Interviewer: The target is large ribosomal subunit protein uL23 from Methanothermobacter thermautotrophicus.

Target sequence: MDPYAVIMKPHVTEKSMNLIDQNNELAFVVMRKSTKKDVRRAFEELFAVKVERVNTQVTPRGQKIAYIKLAKEHSAEDIAVKLGVF

Starting antibody Fv, numbered sequentially along each chain: VH: QVQLVQSGAEVKKPGSSVKVSCKASGGTFSNIIISWVRQAPGQGLEYLGWIFLNSGNKKYNEKFKGRVTITADKSTSTAYMELSSLRSEDTAVYYCARDIPPRGQRATAFAYWGQGTMVTVSS VL: DVVMTQSPLSLPVTLGQPASISCRSSQSIDENDFWTSFYWFQQRPGQSPRRLIYKISNRDSGVPDRFSGSGSGTDFTLKISRVEAEDVGVYYCMQESPLGYTFGQGTKLEIK

Modelled complex:
Amino acid sequence: MDPYAVIMKPHVTEKSMNLIDQNNELAFVVMRKSTKKDVRRAFEELFAVKVERVNTQVTPRGQKIAYIKLAKEHSAEDIAVKLGVF
Amino acid sequence: QVQLVQSGAEVKKPGSSVKVSCKASGGTFSNIIISWVRQAPGQGLEYLGWIFLNSGNKKYNEKFKGRVTITADKSTSTAYMELSSLRSEDTAVYYCARDIPPRGQRATAFAYWGQGTMVTVSS
Amino acid sequence: DVVMTQSPLSLPVTLGQPASISCRSSQSIDENDFWTSFYWFQQRPGQSPRRLIYKISNRDSGVPDRFSGSGSGTDFTLKISRVEAEDVGVYYCMQESPLGYTFGQGTKLEIK
Repeated sequence: MDPYAVIMKPHVTEKSMNLIDQNNELAFVVMRKSTKKDVRRAFEELFAVKVERVNTQVTPRGQKIAYIKLAKEHSAEDIAVKLGVF
Repeated sequence: QVQLVQSGAEVKKPGSSVKVSCKASGGTFSNIIISWVRQAPGQGLEYLGWIFLNSGNKKYNEKFKGRVTITADKSTSTAYMELSSLRSEDTAVYYCARDIPPRGQRATAFAYWGQGTMVTVSS
Repeated sequence: DVVMTQSPLSLPVTLGQPASISCRSSQSIDENDFWTSFYWFQQRPGQSPRRLIYKISNRDSGVPDRFSGSGSGTDFTLKISRVEAEDVGVYYCMQESPLGYTFGQGTKLEIK
């Protein structure tokens, strides 16, 4: 499963922006069929980081959102800068 | 003004290693991204990997994983690229380059380039 | 693996005349795709590469307006409306993707 097919695009909200600074955590729209394990593997491959945890939820519109917390040795802010989330 | 200054040329024997430095100065961005690219004589450009200077987050081109080590010294704003088990095919100019992360936009690649470091591998 | 194929590889041009360099990608590049982007670089003789164009058509600061980039899908073009002596060098296209960066093989522009 291609990592960029799993991790589709940033999920940018006031909540997700705060999570970057406050919890070292990023939010992405992910493939509906993907599991938390698929998301972890894809994200770690795309950004060469270690993921501490993944939580997912499905919105009323049917999008799957992944909240991806990075291990403390990695910076969610760096990834957000590279991706232009700010 | 953004500048990238690299260490001087090196002549190496096969089987040895080389460590090239790239010191970044200028600009106002705290999140400095340094990429490494090489160019064999008369050949095109080949990407090696990138690193964030402040955090040490890095990614390698899979082709070079295992032989290339990219590191950073945050206190001196310097990135390093080390290539081990050198072969004659590794003779090239090694460049560092820096992204621009525009406000509210995705960083754009290789906006500024160092002067290059010639590494010659000869027996 | 992405392959970037430039045409022509050698481009002799008369001063003051237009020049056109093509680059074809084995992977489609959509300007609206979050993960991919496209660039042009110039390398003058004995110098480091210099970025000319980012995001297909945006000129970098200090790049003369005689340079323009265009294209979509798999086919991209760098045009120089009027070639000047300082334009001599090798031109590279490059694709950015989540897997890394891939350069074309280069097009050497020379004055006839």

Designer: All structures and binding effects here are computed, not measured.

Interviewer: What does heavy A107E do in CDR-H3?

Designer: It is predicted to be tolerated, and the baseline stays. Alanine and glutamate both rest against target K82 and hydrogen-bond to it backbone to backbone, a link that needs no particular side chain.

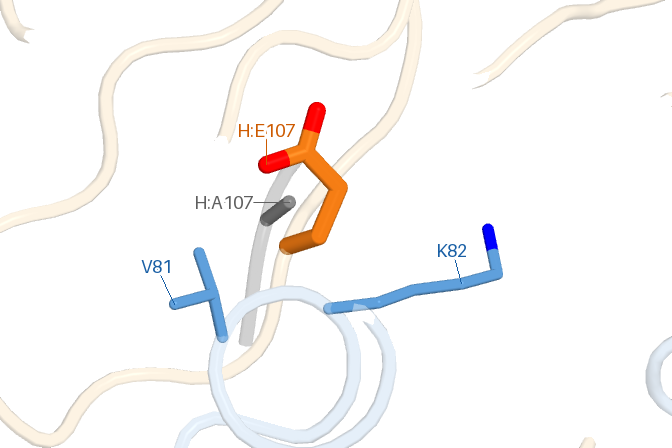
Heavy A107E near target V81 and K82, with the old side chain gray, the new one orange and target residues blue. These views use one predicted model apiece and draw its polar contacts as dashes; only those that persist from model to model count as bonds in the text.

Interviewer: And heavy R106Y with light F34W?

Designer: Predicted affinity falls. Both original residues lie against target L83, and light F34 also meets target P10. The mutant cannot be placed reliably, so its contacts offer no explanation.

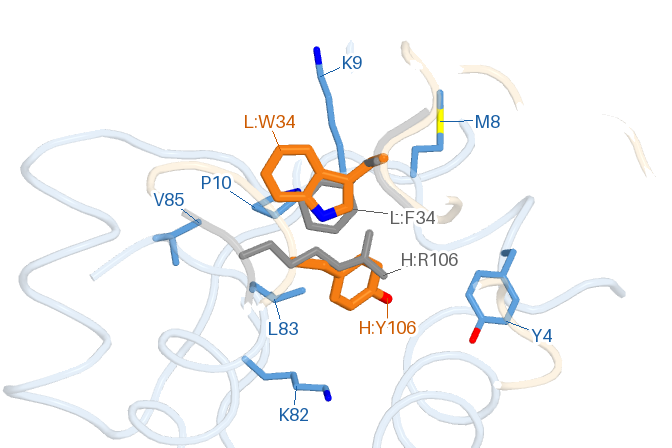
Light F34W and heavy R106Y around target P10 and L83.

Interviewer: How about heavy N31H with light F34Y/F38L/P98V?

Designer: It scores level with the baseline and is not kept. The histidine adds a hydrogen bond to target E77, and the tyrosine one to the target L83 backbone. Light 98 shifts from target Y4 and L46 to F47, while light 38 stays off the interface. Bonds lost elsewhere may offset the gains.

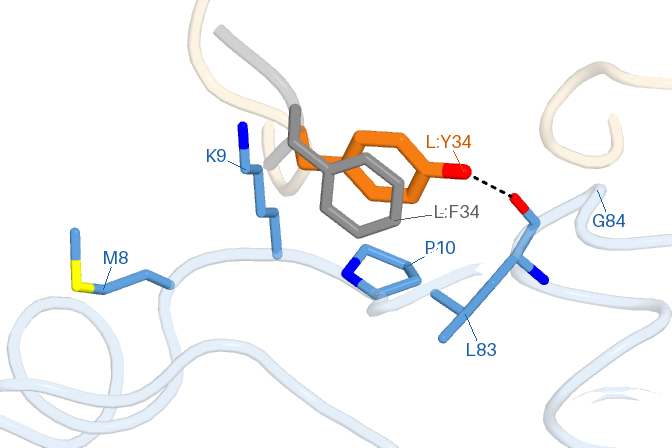
Light F34Y beside target P10 and L83.

Interviewer: What comes of heavy S55N with light W35L?

Designer: Predicted affinity holds steady, so the baseline stands. Heavy 55 still hydrogen-bonds to target D78. In CDR-L1, leucine gives up target L46 and tryptophan's bonds to the target I7 and M8 backbone, but its remaining hydrophobic contact with target Y4, I7 and F47 may suffice.

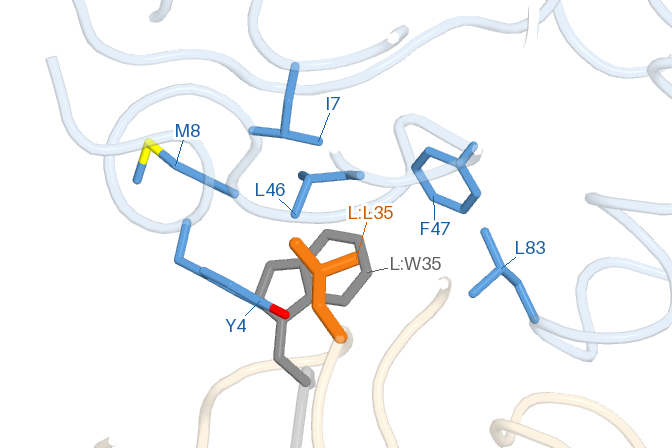
Light W35L among target Y4, I7, M8, L46 and F47.

Interviewer: And light P98I/Y101W, in CDR-L3?

Designer: That pair is predicted to be damaging. The proline sits against target Y4 and L46, and the tyrosine grazes target K82. Larger side chains might crowd this area, but the modelled complex is too uncertain to tell.

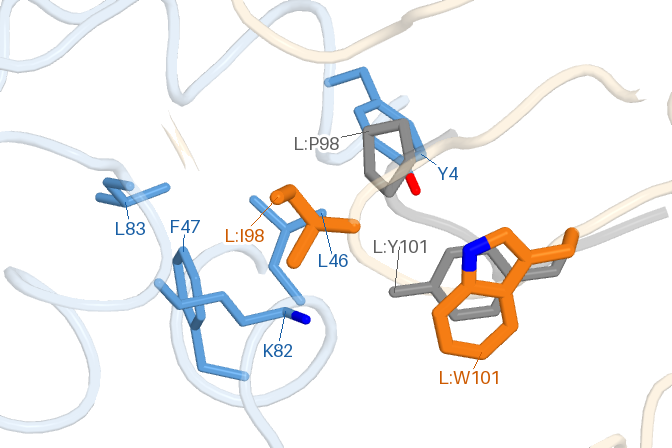
Light P98I/Y101W near target Y4, L46 and K82.

Interviewer: What about heavy N31H with light S97R?

Designer: It is predicted to boost binding and becomes the baseline. In CDR-H1, histidine keeps target V81 and reaches E77. The long arginine meets target Y4, where serine had no lasting contact, and nearby light L99 gains target E45 and L46. Neither substitution can take sole credit.

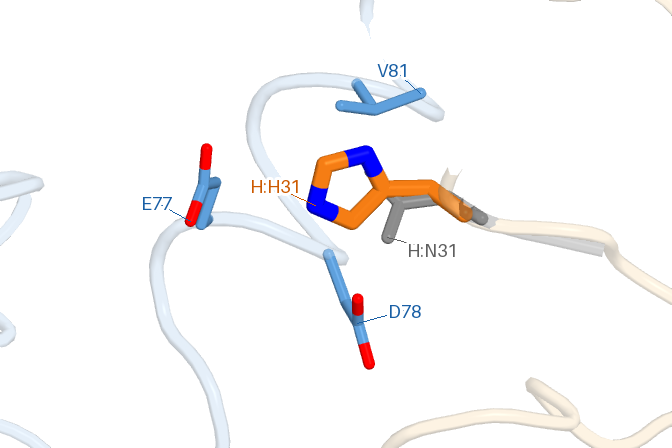
Heavy N31H beside target E77, D78 and V81.

Interviewer: How does heavy F52Y with light R97S fare?

Designer: It scores below the baseline. Tyrosine adds target I79 and a bond to the target D78 backbone, and serine still touches target Y4. However, heavy-chain contacts with target E77, V81 and F86 are lost elsewhere, perhaps outweighing those additions.

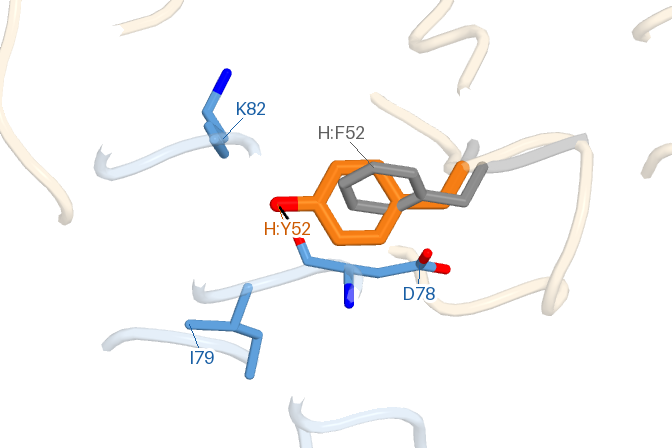
Heavy F52Y with target D78, I79 and K82.

Interviewer: And heavy F52Y/S55N/K59Y with light F34M?

Designer: This is predicted to diminish binding. Heavy 52 moves from target D78 and K82 to E77 and V81, heavy 59 leaves target A48 for D78, and heavy 55 adds a bond to target E77. Methionine preserves the light 34 contacts, so the rearranged CDR-H2 seems the likelier cause.

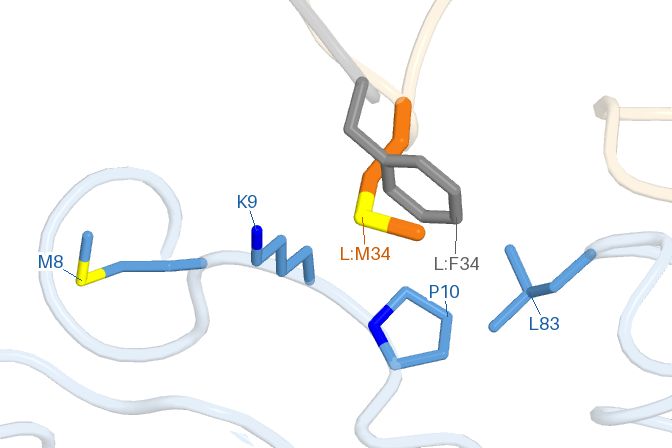
Light F34M next to target K9, P10 and L83.

Interviewer: What does heavy D99E do alone?

Designer: Predicted affinity rises, and the substitution is carried forward. Both acids form a salt bridge from CDR-H3 to target K82. No new contact appears, but glutamate's extra methylene may let the charges meet with less strain.

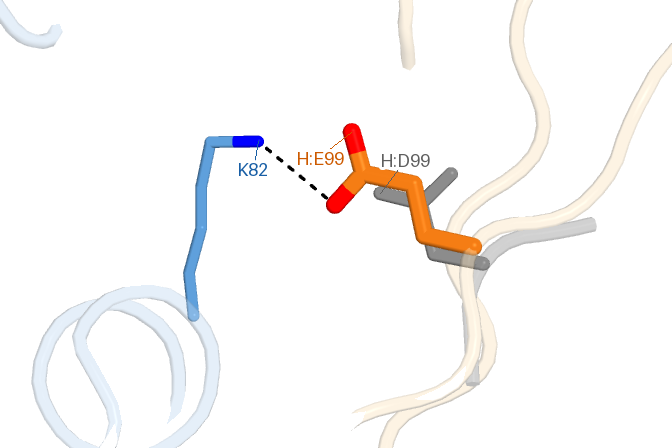
Heavy D99E facing target K82.

Interviewer: What about heavy P101V/R106P with light P98V/G100R?

Designer: It scores slightly above the baseline and replaces it. Light R100 settles against target Y4, which glycine only brushed. Light V98 bonds to that tyrosine through its backbone and turns its side chain toward target K82 and L83. Heavy 106 retains target L83, while heavy 101 loosens from target V81. These trades may explain the small margin.

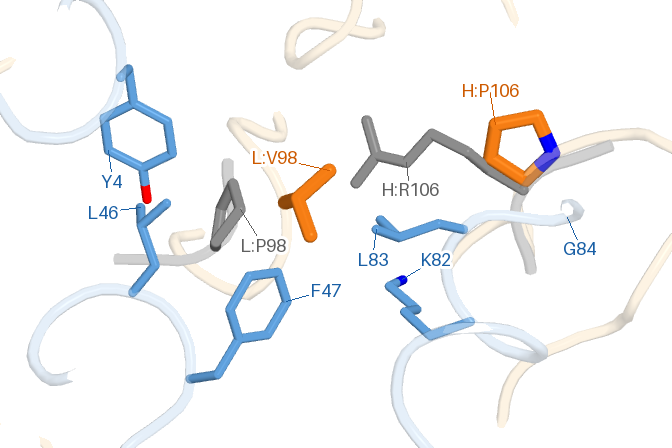
Light P98V and heavy R106P around target Y4, K82 and L83.

Interviewer: And heavy P106L with light R97V?

Designer: Predicted affinity falls sharply. Leucine keeps target L83 and adds a backbone bond to it. But in the baseline, light R97 forms a salt bridge with target D2 and holds Y4. Short, uncharged valine loses nearly all of that, plausibly the main cost.

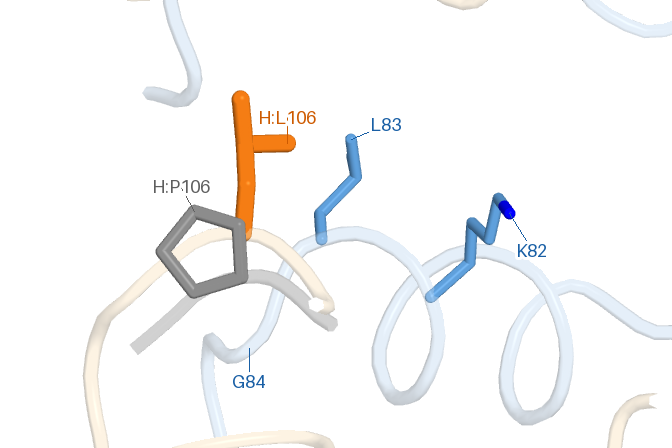
Heavy P106L beside target K82, L83 and G84.

Interviewer: How does heavy H31I/I33H/N57M with light R100Y compare?

Designer: It scores below the baseline. Methionine spreads over target V49, H74, S75 and I79, but heavy 57 and 31 lose their hydrogen bonds to target H74 and D78, respectively. Heavy 33 releases target K82, and light 100 withdraws from target Y4. The extra nonpolar contact apparently cannot compensate.

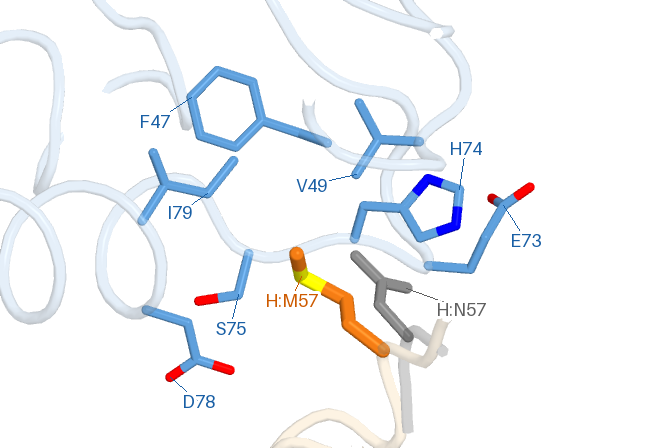
Heavy N57M among target V49, H74, S75 and I79.

Interviewer: What happens with heavy N57T/P102V?

Designer: The pair is predicted to be strongly advantageous and becomes the baseline. Threonine keeps the hydrogen bond to target H74 and also nestles against it. Valine only skims target G84 and F86, but its neighbours, heavy V101 and R103, now engage target F86. Removing the proline may free CDR-H3 to adjust, though neither substitution is tested alone.

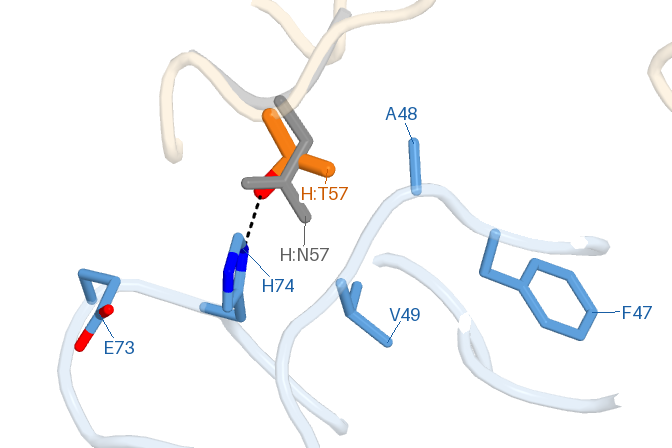
Heavy N57T near target V49, E73 and H74.

Interviewer: And heavy F29S/I33L, in CDR-H1?

Designer: Predicted affinity is about unchanged, and neither is kept. Heavy 29 goes from no stable contact to grazing target V81, while heavy 33 loses target K82. A new salt bridge between heavy K59 and target E45 may help balance this.

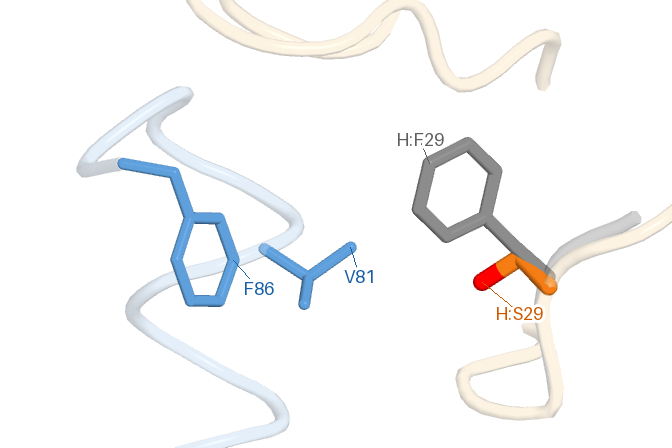
Heavy F29S near target V81 and F86.

Interviewer: What about heavy V102Y with light W35F?

Designer: It is predicted to be tolerated, without displacing the baseline. Heavy 102 stays peripheral. Phenylalanine lacks tryptophan's ring NH and loses the bonds to the target backbone, yet still covers target I7, M8, F28 and L83. As with leucine, partial hydrophobic coverage seems enough.

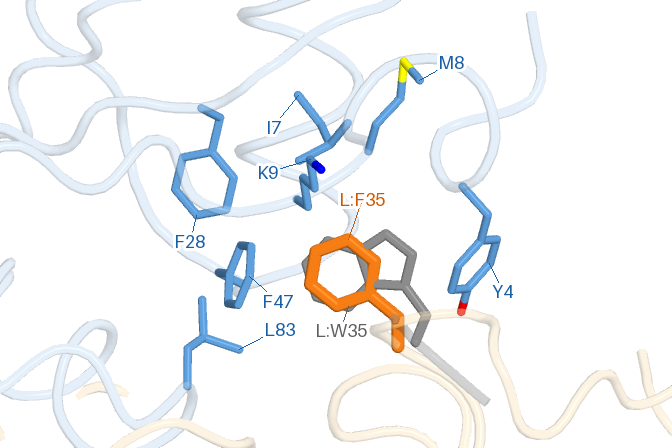
Light W35F among target I7, M8, F28 and L83.

Interviewer: And heavy H31N/V102P/P106R with light R97S, all starting residues?

Designer: That mutant scores far below the baseline. Heavy 31 loses target E77 and D78, heavy 102 leaves the target, and light 97 forfeits its salt bridge to target D2. Heavy R106 does lean on target L83, and serine bonds to target Y4. The blame cannot be apportioned.

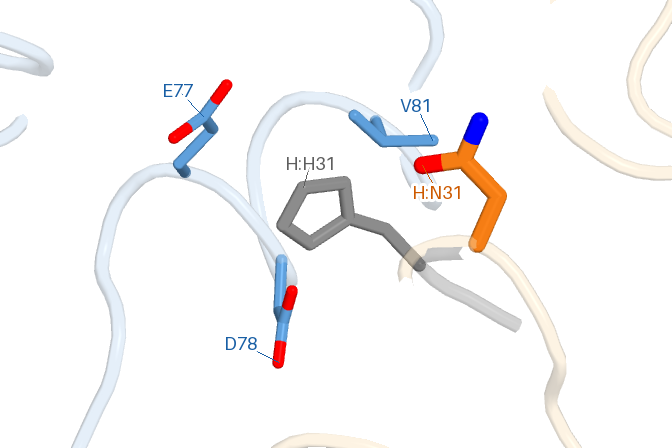
Heavy H31N beside target E77, D78 and V81.

Interviewer: How about heavy F29M/H31K with light W35F/R97Y?

Designer: It is predicted to diminish binding. Heavy 29 remains out of contact, and lysine trades a hydrogen bond to target D78 for a salt bridge with target E77. Light F35 again covers less, while light Y97 keeps target Y4 but loses D2. Since light W35F is tolerated in another mutant, the missing arginine charge is a reasonable suspect.

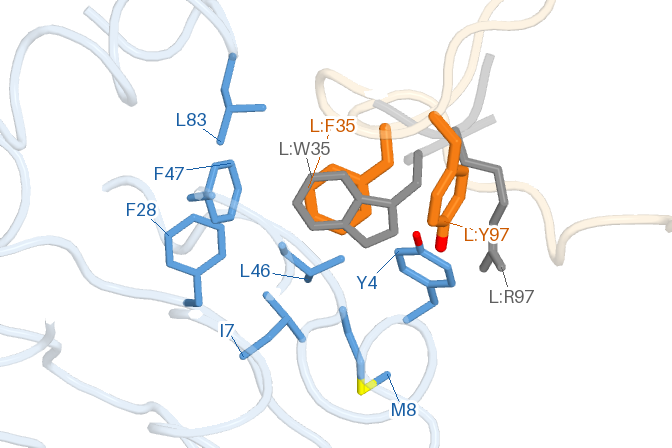
Light W35F/R97Y around target Y4, I7, M8 and F28.

Interviewer: And heavy H31I/W50A/V101W with light R97G?

Designer: Predicted affinity falls steeply. Alanine removes the broad ring lying against target F47 and A48, and glycine loses target D2 and most contact with Y4. Isoleucine cannot hydrogen-bond to target D78, and heavy W101 gives up target F86 while bonding to the target V81 backbone. Several losses probably add up.

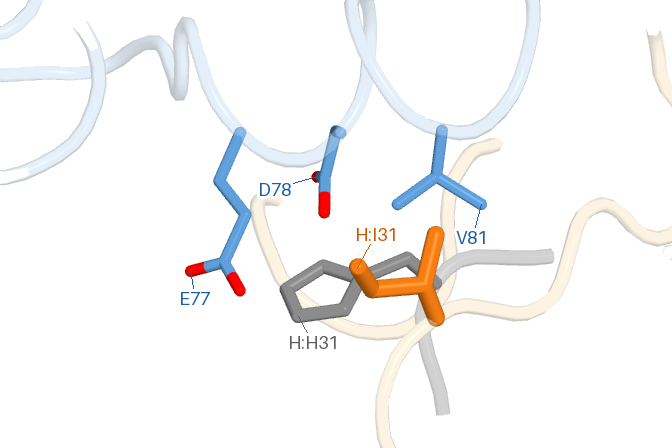
Heavy H31I next to target E77, D78 and V81.

Interviewer: Which design comes out best overall?

Designer: The one carrying heavy N31H/N57T/D99E/P101V/P102V/R106P and light S97R/P98V/G100R. It scores far above the start, with a confidently predicted interface.

Final sequence: VH: QVQLVQSGAEVKKPGSSVKVSCKASGGTFSHIIISWVRQAPGQGLEYLGWIFLNSGTKKYNEKFKGRVTITADKSTSTAYMELSSLRSEDTAVYYCAREIVVRGQPATAFAYWGQGTMVTVSS VL: DVVMTQSPLSLPVTLGQPASISCRSSQSIDENDFWTSFYWFQQRPGQSPRRLIYKISNRDSGVPDRFSGSGSGTDFTLKISRVEAEDVGVYYCMQERVLRYTFGQGTKLEIK

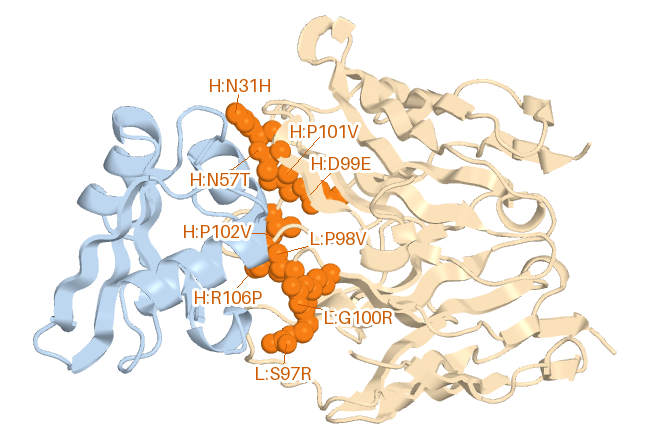
The final complex, with the target pale blue, the binder pale orange and side chains that differ from the start as orange spheres.

Interviewer: What does this target want from a binder?

Designer: The predictions favor charges with enough reach. Glutamate at heavy 99, paired with target K82, is the only gain traced to a single substitution. Arginine at light 97 meets target D2 and Y4, and every mutant replacing it scores lower, though always alongside other changes.

Hydrophobic residues at light 34 and 35 cover the patch around target I7, P10 and L83, with some latitude in size at light 35. Heavy W50 and F52 supply rings against target F47, A48 and the D78 to K82 stretch. On combined evidence, the predictions also favor heavy H31 and T57 hydrogen-bonding to target D78 and H74, and valine at heavy 102, with CDR-H3 lying along target G84 and F86.

They argue against uncharged residues at light 97 and, more tentatively, against tyrosine at heavy 52, shrinking heavy W50, or trading the hydrogen bonds at heavy 31 and 57 for nonpolar contact.